Q: The target is a transcriptional regulator from Bacteroidota.

Target sequence: MNTSHKPRTMTSTDNHRSCFDWGSNMQVIRKRNGEIAMTKSELVRFFGVTWRKLNYRLQTIMKSSNLHPDERCAGEEPVFINGQLKGYAPLYPLSIIIALSFLLSSTEAYLFRKYISRKLQTEAAIVTPIFLLGNTKN

Starting nanobody, numbered sequentially along the chain: QVQLQESGGGLVQAGGSLRLSCAASGYTSGIYYEGWYRQAPGKEREFVAAIDYDGDTEYADSVKGRFTISRDNAKNTVYLQMNSLKPEDTAVYYCAAELISSGPELYWGQGTQVTVSS

Here is the predicted structure of the unmutated complex.
Amino acid sequence: MNTSHKPRTMTSTDNHRSCFDWGSNMQVIRKRNGEIAMTKSELVRFFGVTWRKLNYRLQTIMKSSNLHPDERCAGEEPVFINGQLKGYAPLYPLSIIIALSFLLSSTEAYLFRKYISRKLQTEAAIVTPIFLLGNTKN
Amino acid sequence: QVQLQESGGGLVQAGGSLRLSCAASGYTSGIYYEGWYRQAPGKEREFVAAIDYDGDTEYADSVKGRFTISRDNAKNTVYLQMNSLKPEDTAVYYCAAELISSGPELYWGQGTQVTVSS
Repeated sequence: MNTSHKPRTMTSTDNHRSCFDWGSNMQVIRKRNGEIAMTKSELVRFFGVTWRKLNYRLQTIMKSSNLHPDERCAGEEPVFINGQLKGYAPLYPLSIIIALSFLLSSTEAYLFRKYISRKLQTEAAIVTPIFLLGNTKN
Repeated sequence: QVQLQESGGGLVQAGGSLRLSCAASGYTSGIYYEGWYRQAPGKEREFVAAIDYDGDTEYADSVKGRFTISRDNAKNTVYLQMNSLKPEDTAVYYCAAELISSGPELYWGQGTQVTVSS
């Protein structure tokens, strides 16, 4: 029995997932709508680290006995190489992405931690007219 | 089940070159990441070089400028070109790979001996 296999029907709707990316001024932006879910390849690019470094930290997180099953994986994403389907990569949820950001030392990880901290501190903020805020977001 | 087969090891004089190959077979959902590690007698296994499915590469500082990793997707084979070899490069070289559908688990080959004589 292959313990790494996941049914495709559980992940078939992930084309509406959102992901983090970088804006023109090194600000964190969120692309698309839906729940945050990112592949390892997207995380390597986003955090500006090597595959090996990201994988080492991900292994550390996955060894934690405190993770609930829904915290380990947010679905799957098809991977195409030269137009051919080669497999279905795991998608990682926001909780894992935040955990990774605290275990990585890149500038991108630092900026992401600041972004998340700011978002959490302003979660209950009252809606303010946009013209008073200008176009600076951080 | 994926199988990794290393080849190209052997005995070479210092300053010489070798090319290691790692052929993957036994299929699979495809390979996300492949790399080379080495272990000298009495030392811990250490990272040498890696390439991901997008072609991005990483090298240990001790081999930068001397070693080059490359991939032939048609043959499912990864190469490690080792130039300007030093006695310190003497080790068993292991191929490692991560499959697309797995978590962070690595599959390992059995290793190939590289010996650099002074």

All structures and binding outcomes here are computed predictions, not measurements.

The first design puts lysine in place of the nanobody's Tyr53, which touches the target's Ser41, Val79 and Ile81, and proline in place of its Glu98, which bonds to the target's Lys40 and Trp51. Would binding suffer?

A: Yes, predicted binding suffers badly, and no reliable pose emerges. Losing both an aromatic ring and a salt bridge may be too much.

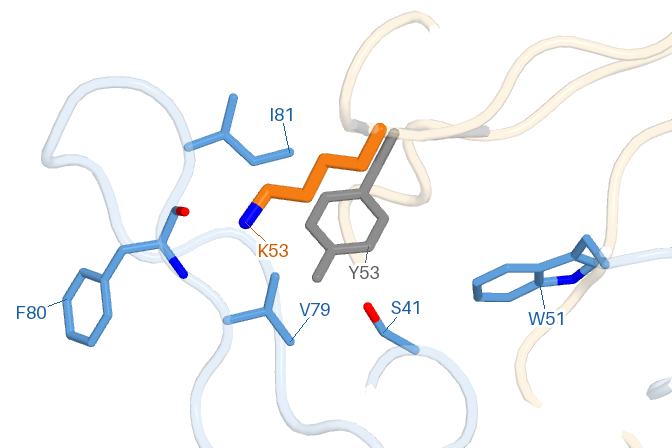
Lysine in place of Tyr53, overlaid on the earlier pose near Ser41, Val79 and Ile81, with the old side chain gray, the new orange and the target blue. In every panel, a dashed line is a polar contact in that particular model; a bond that most other predictions lack is treated as absent in the text.

Q: The starting design remains the parent, the best so far. Does histidine in place of Ser29, which grazes the target's Lys86 and Gly87, with arginine in place of Ile100, which rests on its Val79 and Lys86 through Ala89, compromise recognition?

A: Yes, severely: the prediction finds no convincing complex. Arginine may suit that largely nonpolar patch poorly, though neither mutation is isolated.

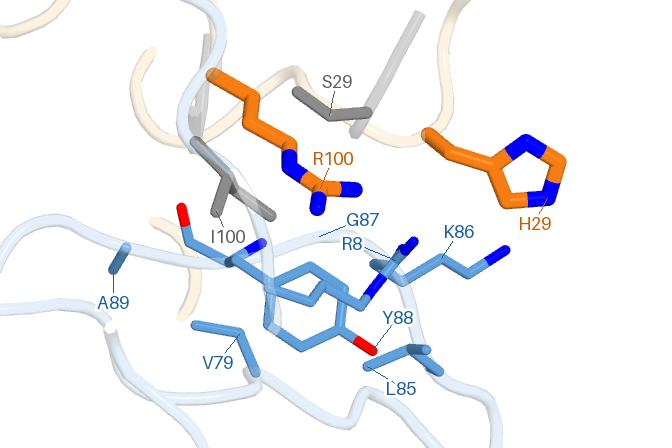
Arginine in place of Ile100 and histidine in place of Ser29, overlaid on the earlier pose near target Val79 and Lys86.

Q: With phenylalanine in place of Ser29 and glutamate in place of Tyr32, which lies against the target's Trp51 and Ala89, is the binder stronger or weaker?

A: Weaker, as modelled. Phe29 meets target residues Lys86 through Tyr88 and Glu32 bonds to Arg8 and Ser41, but the pose shifts. The new contacts apparently cannot replace the lost packing on Trp51.

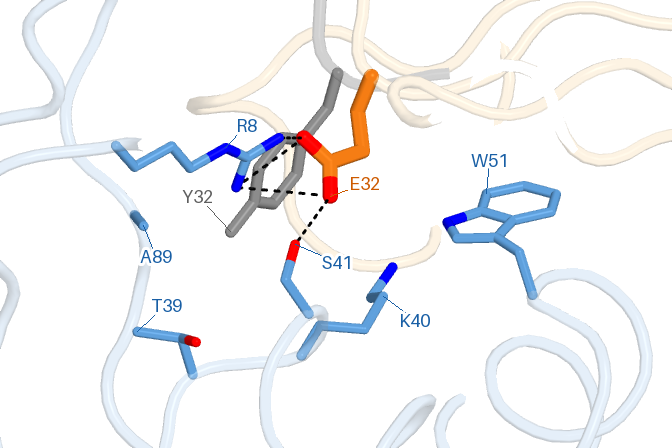
Glutamate in place of Tyr32, with target Arg8, Ser41 and Trp51.

Q: Say whether tryptophan in place of Glu98, phenylalanine in place of Ile100 and glycine in place of Ser101, which brushes the target's Tyr88, hurt or help.

A: They hurt greatly, leaving no credible predicted pose. Two bulky rings may crowd the CDR3 loop's contacts.

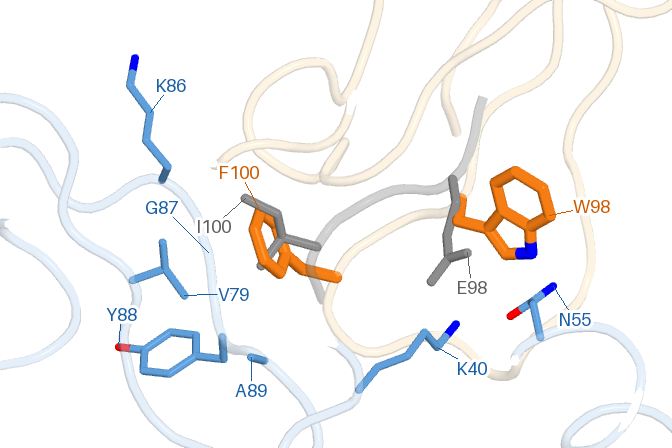
Phenylalanine in place of Ile100 and tryptophan in place of Glu98, with target Lys40, Asn55 and Val79.

Q: Would one anticipate poorer predicted binding with leucine in place of Glu98 and aspartate in place of Glu105, which has no lasting contact?

A: No, better binding is predicted, and this becomes the parent. Leu98 packs against the target's Trp51 and Asn55, while Asp105 grazes Gln59. The nanobody's Tyr32 and Gly103 now engage target Lys40, perhaps compensating for the lost salt bridge, and Pro104 reaches Met62.

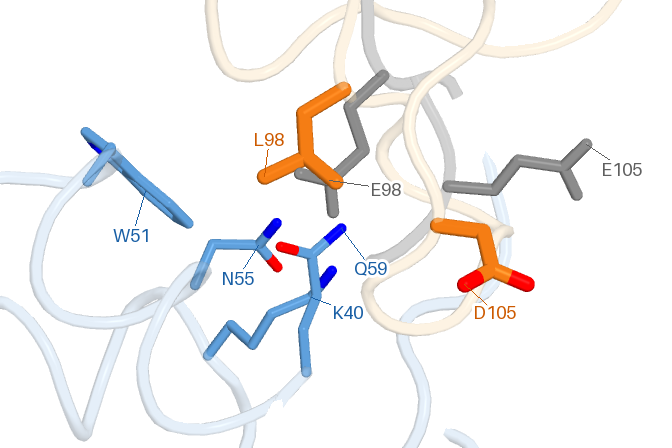
Leucine in place of Glu98 and aspartate in place of Glu105, with target Lys40, Trp51 and Gln59.

Q: Would binding suffer with glutamate in place of Tyr32, phenylalanine in place of Leu98 and threonine in place of Ser101, now hydrogen-bonded to the target's Tyr88 backbone?

A: Yes, heavily, with no dependable pose predicted. Removing the tyrosine ring from Lys40 and Trp51 is one plausible cause.

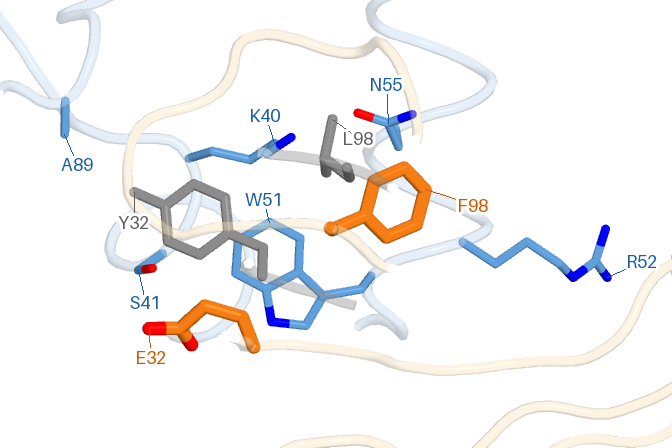
Glutamate in place of Tyr32 and phenylalanine in place of Leu98, with target Lys40 and Trp51.

Q: Next come tyrosine in place of Gly30, backbone-bonded to target Lys86; tryptophan in place of Tyr33, on target Trp51 and Arg52; and glutamine in place of Pro104, against the target helix from Asn55 to Met62. Is recognition compromised?

A: Yes, predicted recognition declines. All three keep their contacts and Tyr30 adds Ile81, but Tyr32 loses Lys40. That loss, or proline's missing rigidity, may contribute.

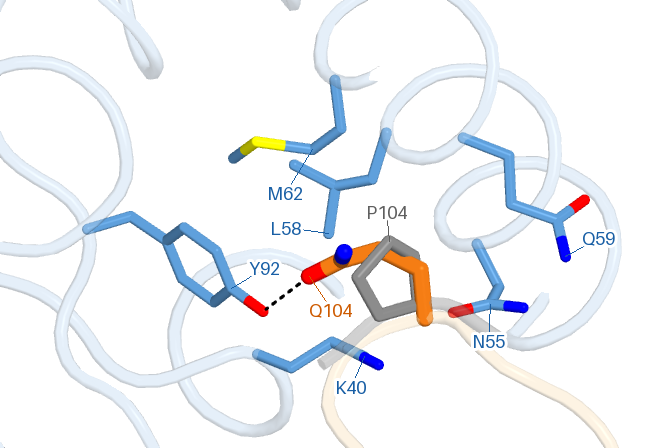
Glutamine in place of Pro104, with target Asn55, Gln59 and Met62.

Q: Consider leucine in place of Tyr53, now without steady contact; methionine in place of Glu58, bonded to target Thr50 and Arg52; and arginine in place of Gly103, whose backbone bonds to Lys40. Stronger or weaker?

A: Far weaker in prediction, without a trustworthy pose. Methionine cannot form the salt bridge, and arginine may repel Lys40.

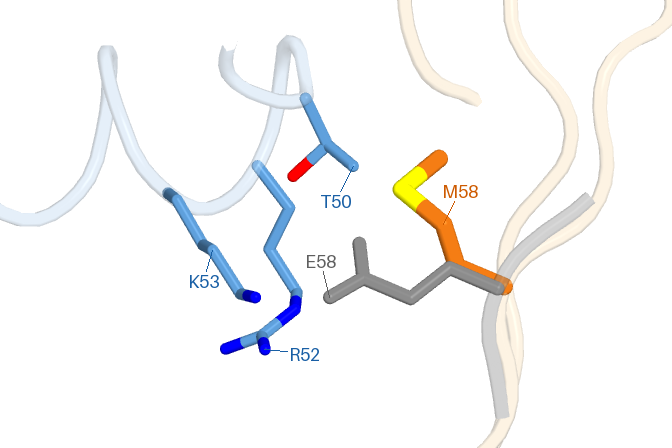
Methionine in place of Glu58, overlaid on the earlier pose near target Thr50 and Arg52.

Q: Does histidine in place of Tyr32, which packs against target Lys40 and Trp51, hurt or help?

A: It hurts predicted binding greatly. Histidine keeps Trp51 but loses Lys40, suggesting that tyrosine's reach matters.

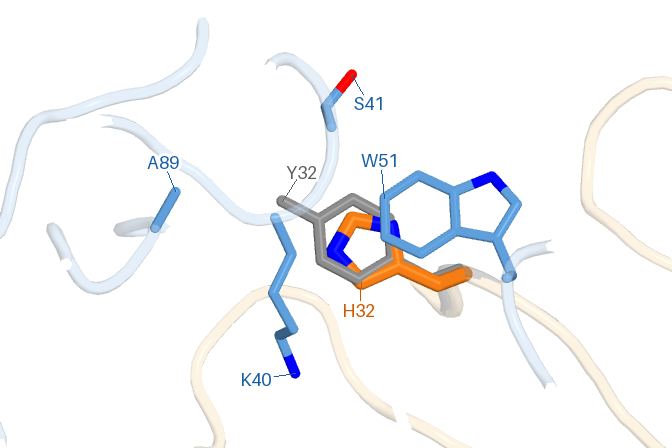
Histidine in place of Tyr32, with target Lys40 and Trp51.

Q: Would one anticipate poorer modelled binding with arginine in place of Ser101, the partner of the target's Tyr88 backbone?

A: Yes, much poorer binding is expected, and no firm pose appears. A long, charged side chain probably cannot fit where serine bonds.

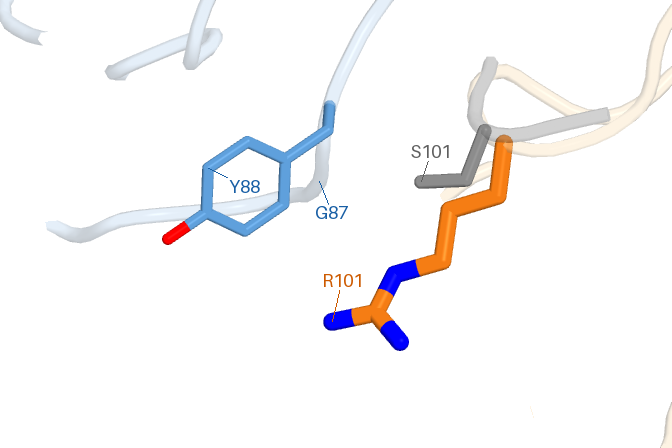
Arginine in place of Ser101, with target Gly87 and Tyr88.

Q: With serine in place of Asp52, a CDR2 residue against the target's Trp51, would binding suffer?

A: No, predicted binding improves, making this the parent. Serine keeps the same contact; a small neutral group may sit beside the indole ring more comfortably than a charge.

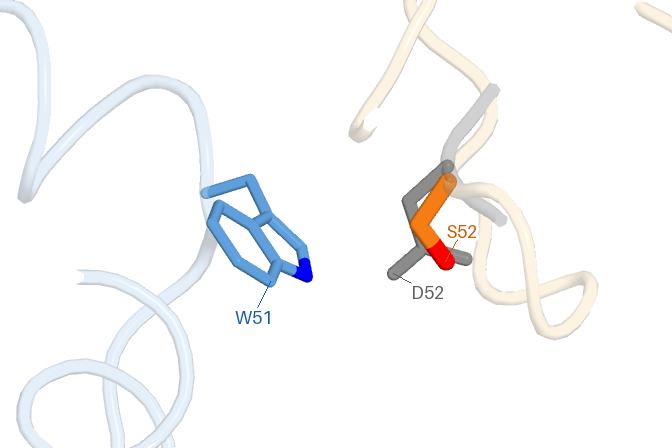
Serine in place of Asp52, with target Trp51.

Q: Does aspartate in place of Ser52, with glutamine in place of Leu98 and asparagine in place of Pro104, all facing the target's Trp51 helix, compromise recognition?

A: Yes, modelled recognition falls sharply. Gln98 hydrogen-bonds to Lys40, Trp51 and Asn55, and Asn104 to Lys40. But packing on Leu58 and Met62 disappears and Asp52 hardly reaches Trp51, so the polar bonds seem a poor trade.

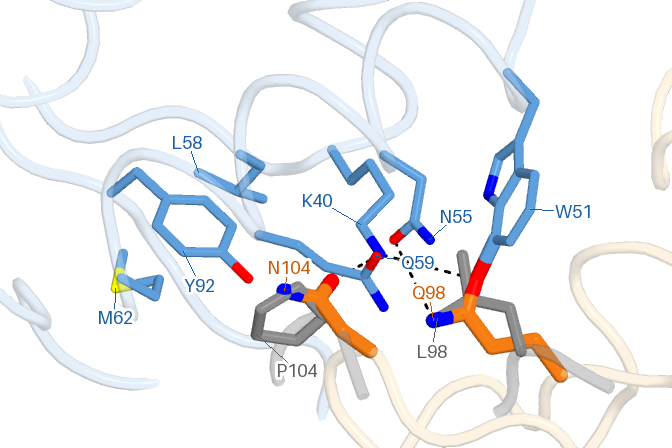
Asparagine in place of Pro104 and glutamine in place of Leu98, with target Lys40, Trp51 and Met62.

Q: With tryptophan in place of Tyr53, now against target Trp51, and glycine in place of Leu99, which skims Lys40, is the binder stronger or weaker?

A: Much weaker, as computed. The new ring only brushes Trp51, and Gly99 still skims Lys40. Poor ring fit or a looser CDR3 could be responsible.

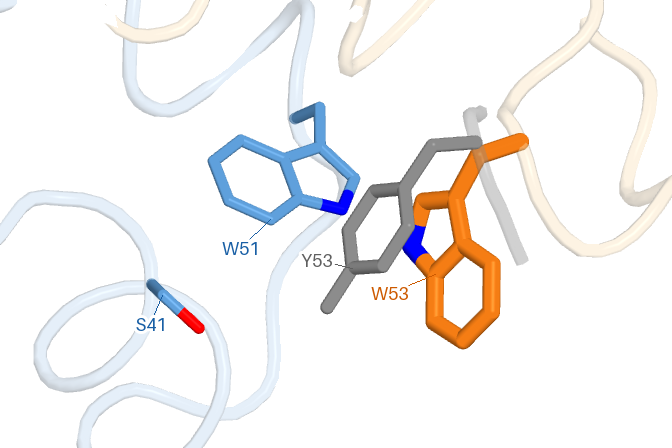
Tryptophan in place of Tyr53, with target Ser41 and Trp51.

Q: Say whether aspartate in place of Tyr32 and phenylalanine in place of Pro104, which packs on target Leu58, Gln59 and Met62, hurt or help.

A: They hurt badly; the prediction settles on no pose. Two well-packed residues go at once, and either could explain it.

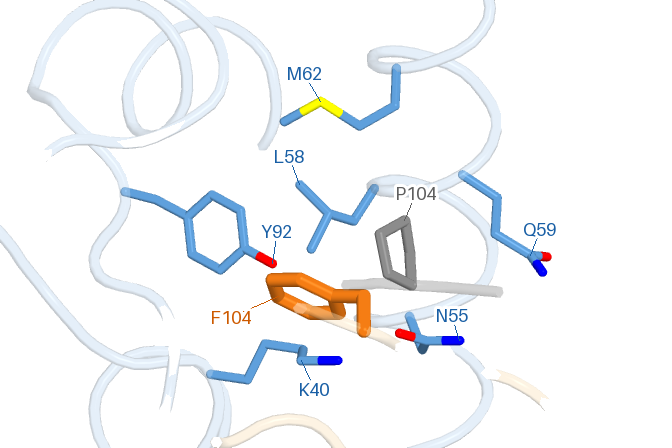
Phenylalanine in place of Pro104, overlaid on the earlier pose near target Leu58, Gln59 and Met62.

Q: Would one anticipate poorer computed binding with glutamate in place of Leu98, which rests on target Trp51 and Asn55?

A: Yes, the predicted binding is weaker. The salt bridge to Lys40 returns, but Tyr32 and Gly103 lose their hold on that lysine, which may cost more in this setting.

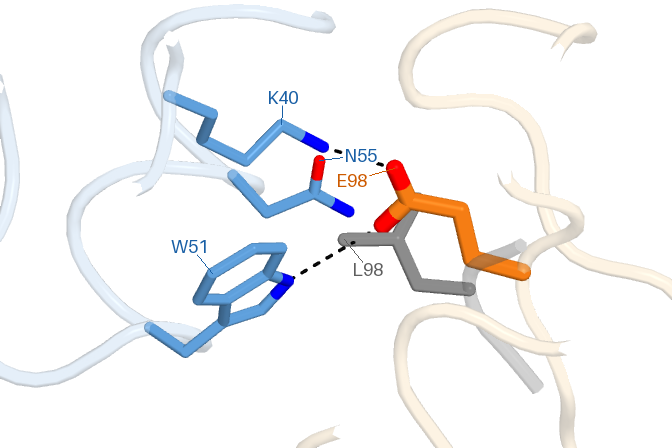
Glutamate in place of Leu98, with target Lys40, Trp51 and Asn55.

Q: With phenylalanine in place of Tyr32, against target Lys40 and Trp51, would binding suffer?

A: Yes, predicted binding drops steeply. The ring keeps Trp51 but loses Lys40, as histidine does, so the hydroxyl appears important.

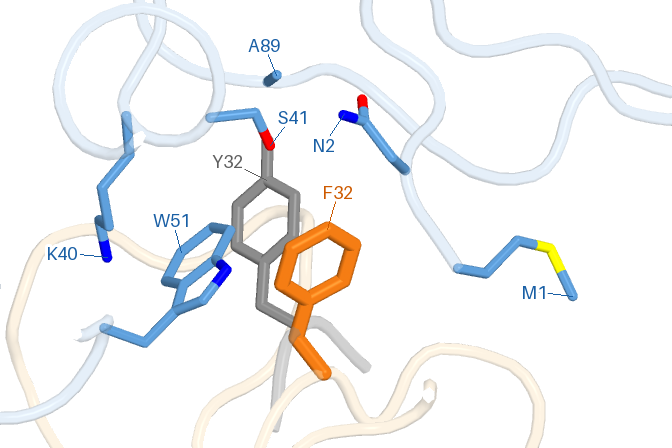
Phenylalanine in place of Tyr32, with target Lys40 and Trp51.

Q: Take asparagine in place of Asp56, which has no steady contact; glutamate in place of Leu98; and lysine in place of Leu106, which grazes target Asn55 and Gln59. Is recognition compromised?

A: No, predicted recognition improves, and this becomes the parent. Glu98 bonds to Lys40, Trp51 and Asn55, and Tyr53 regains Ser41, though Ser101 loses its hydrogen bond. Since glutamate alone does worse, Asn56, Lys106 or both presumably matter. Asn56 stays clear of the target and Lys106 only skims Asn55, so their contacts do not explain how.

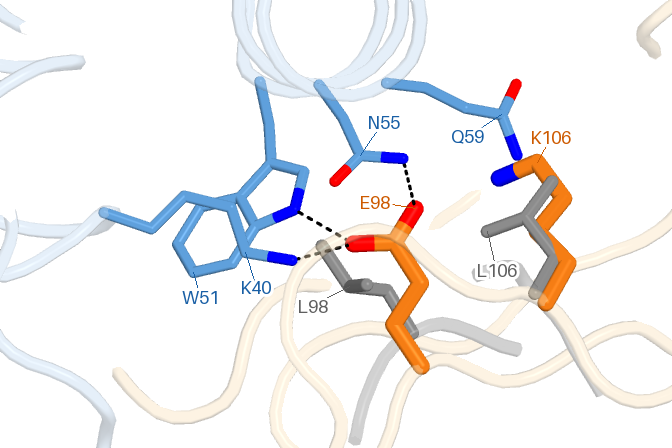
Glutamate in place of Leu98 and lysine in place of Leu106, with target Lys40, Trp51 and Asn55.

Q: With aspartate in place of Glu58, paired with target Arg52, tryptophan in place of Glu98, paired with Lys40, and glycine in place of Ser101, which grazes Tyr88 and Pro90, is the binder stronger or weaker?

A: Far weaker, with no reliable predicted complex. Tryptophan removes one salt bridge, and aspartate may be too short for the other.

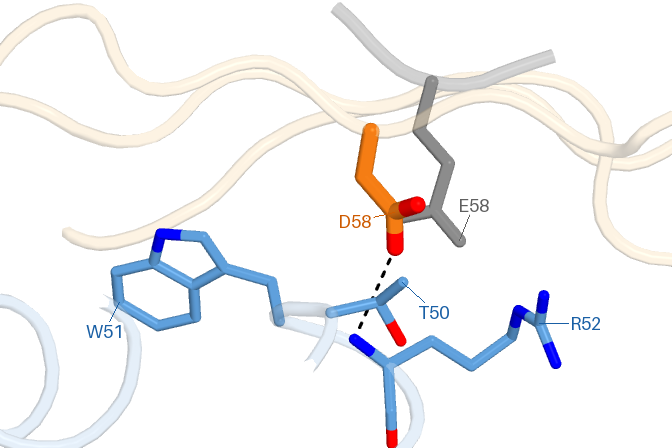
Aspartate in place of Glu58, with target Thr50 and Arg52.

Q: Which design is best overall?

A: The one carrying Ser52, Asn56, Asp105 and Lys106, with Glu98 restored. It is predicted to bind far better than the start, through a confidently modelled interface.

Final sequence: QVQLQESGGGLVQAGGSLRLSCAASGYTSGIYYEGWYRQAPGKEREFVAAISYDGNTEYADSVKGRFTISRDNAKNTVYLQMNSLKPEDTAVYYCAAELISSGPDKYWGQGTQVTVSS

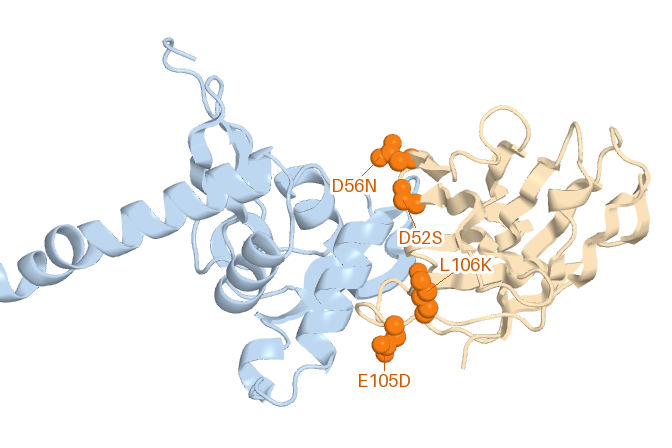
The final complex, target pale blue and binder pale orange, with side chains that differ from the start as orange spheres.

Q: What does this target want from a binder?

A: The predictions favor surrounding the target's Trp51 with the nanobody's Tyr32, Tyr33, Tyr53 and a small neutral Ser52. Tyr32, which also reaches Lys40, tolerates none of the replacements tried. Binder Glu58 pairs with target Arg52, while position 98 takes leucine or glutamate depending on the other mutations. Nonpolar Ile100 covers the target's Val79 and Lys86 through Ala89, and Pro104 covers Leu58, Gln59 and Met62. The backbones of Gly30 and Gly103 bond to target Lys86 and Lys40.

The predictions disfavor replacing Tyr32 or putting arginine at 101. Less certainly, because these come with other mutations, they disfavor aromatic residues at 98, bulk at 100, and giving up Glu58 or Pro104.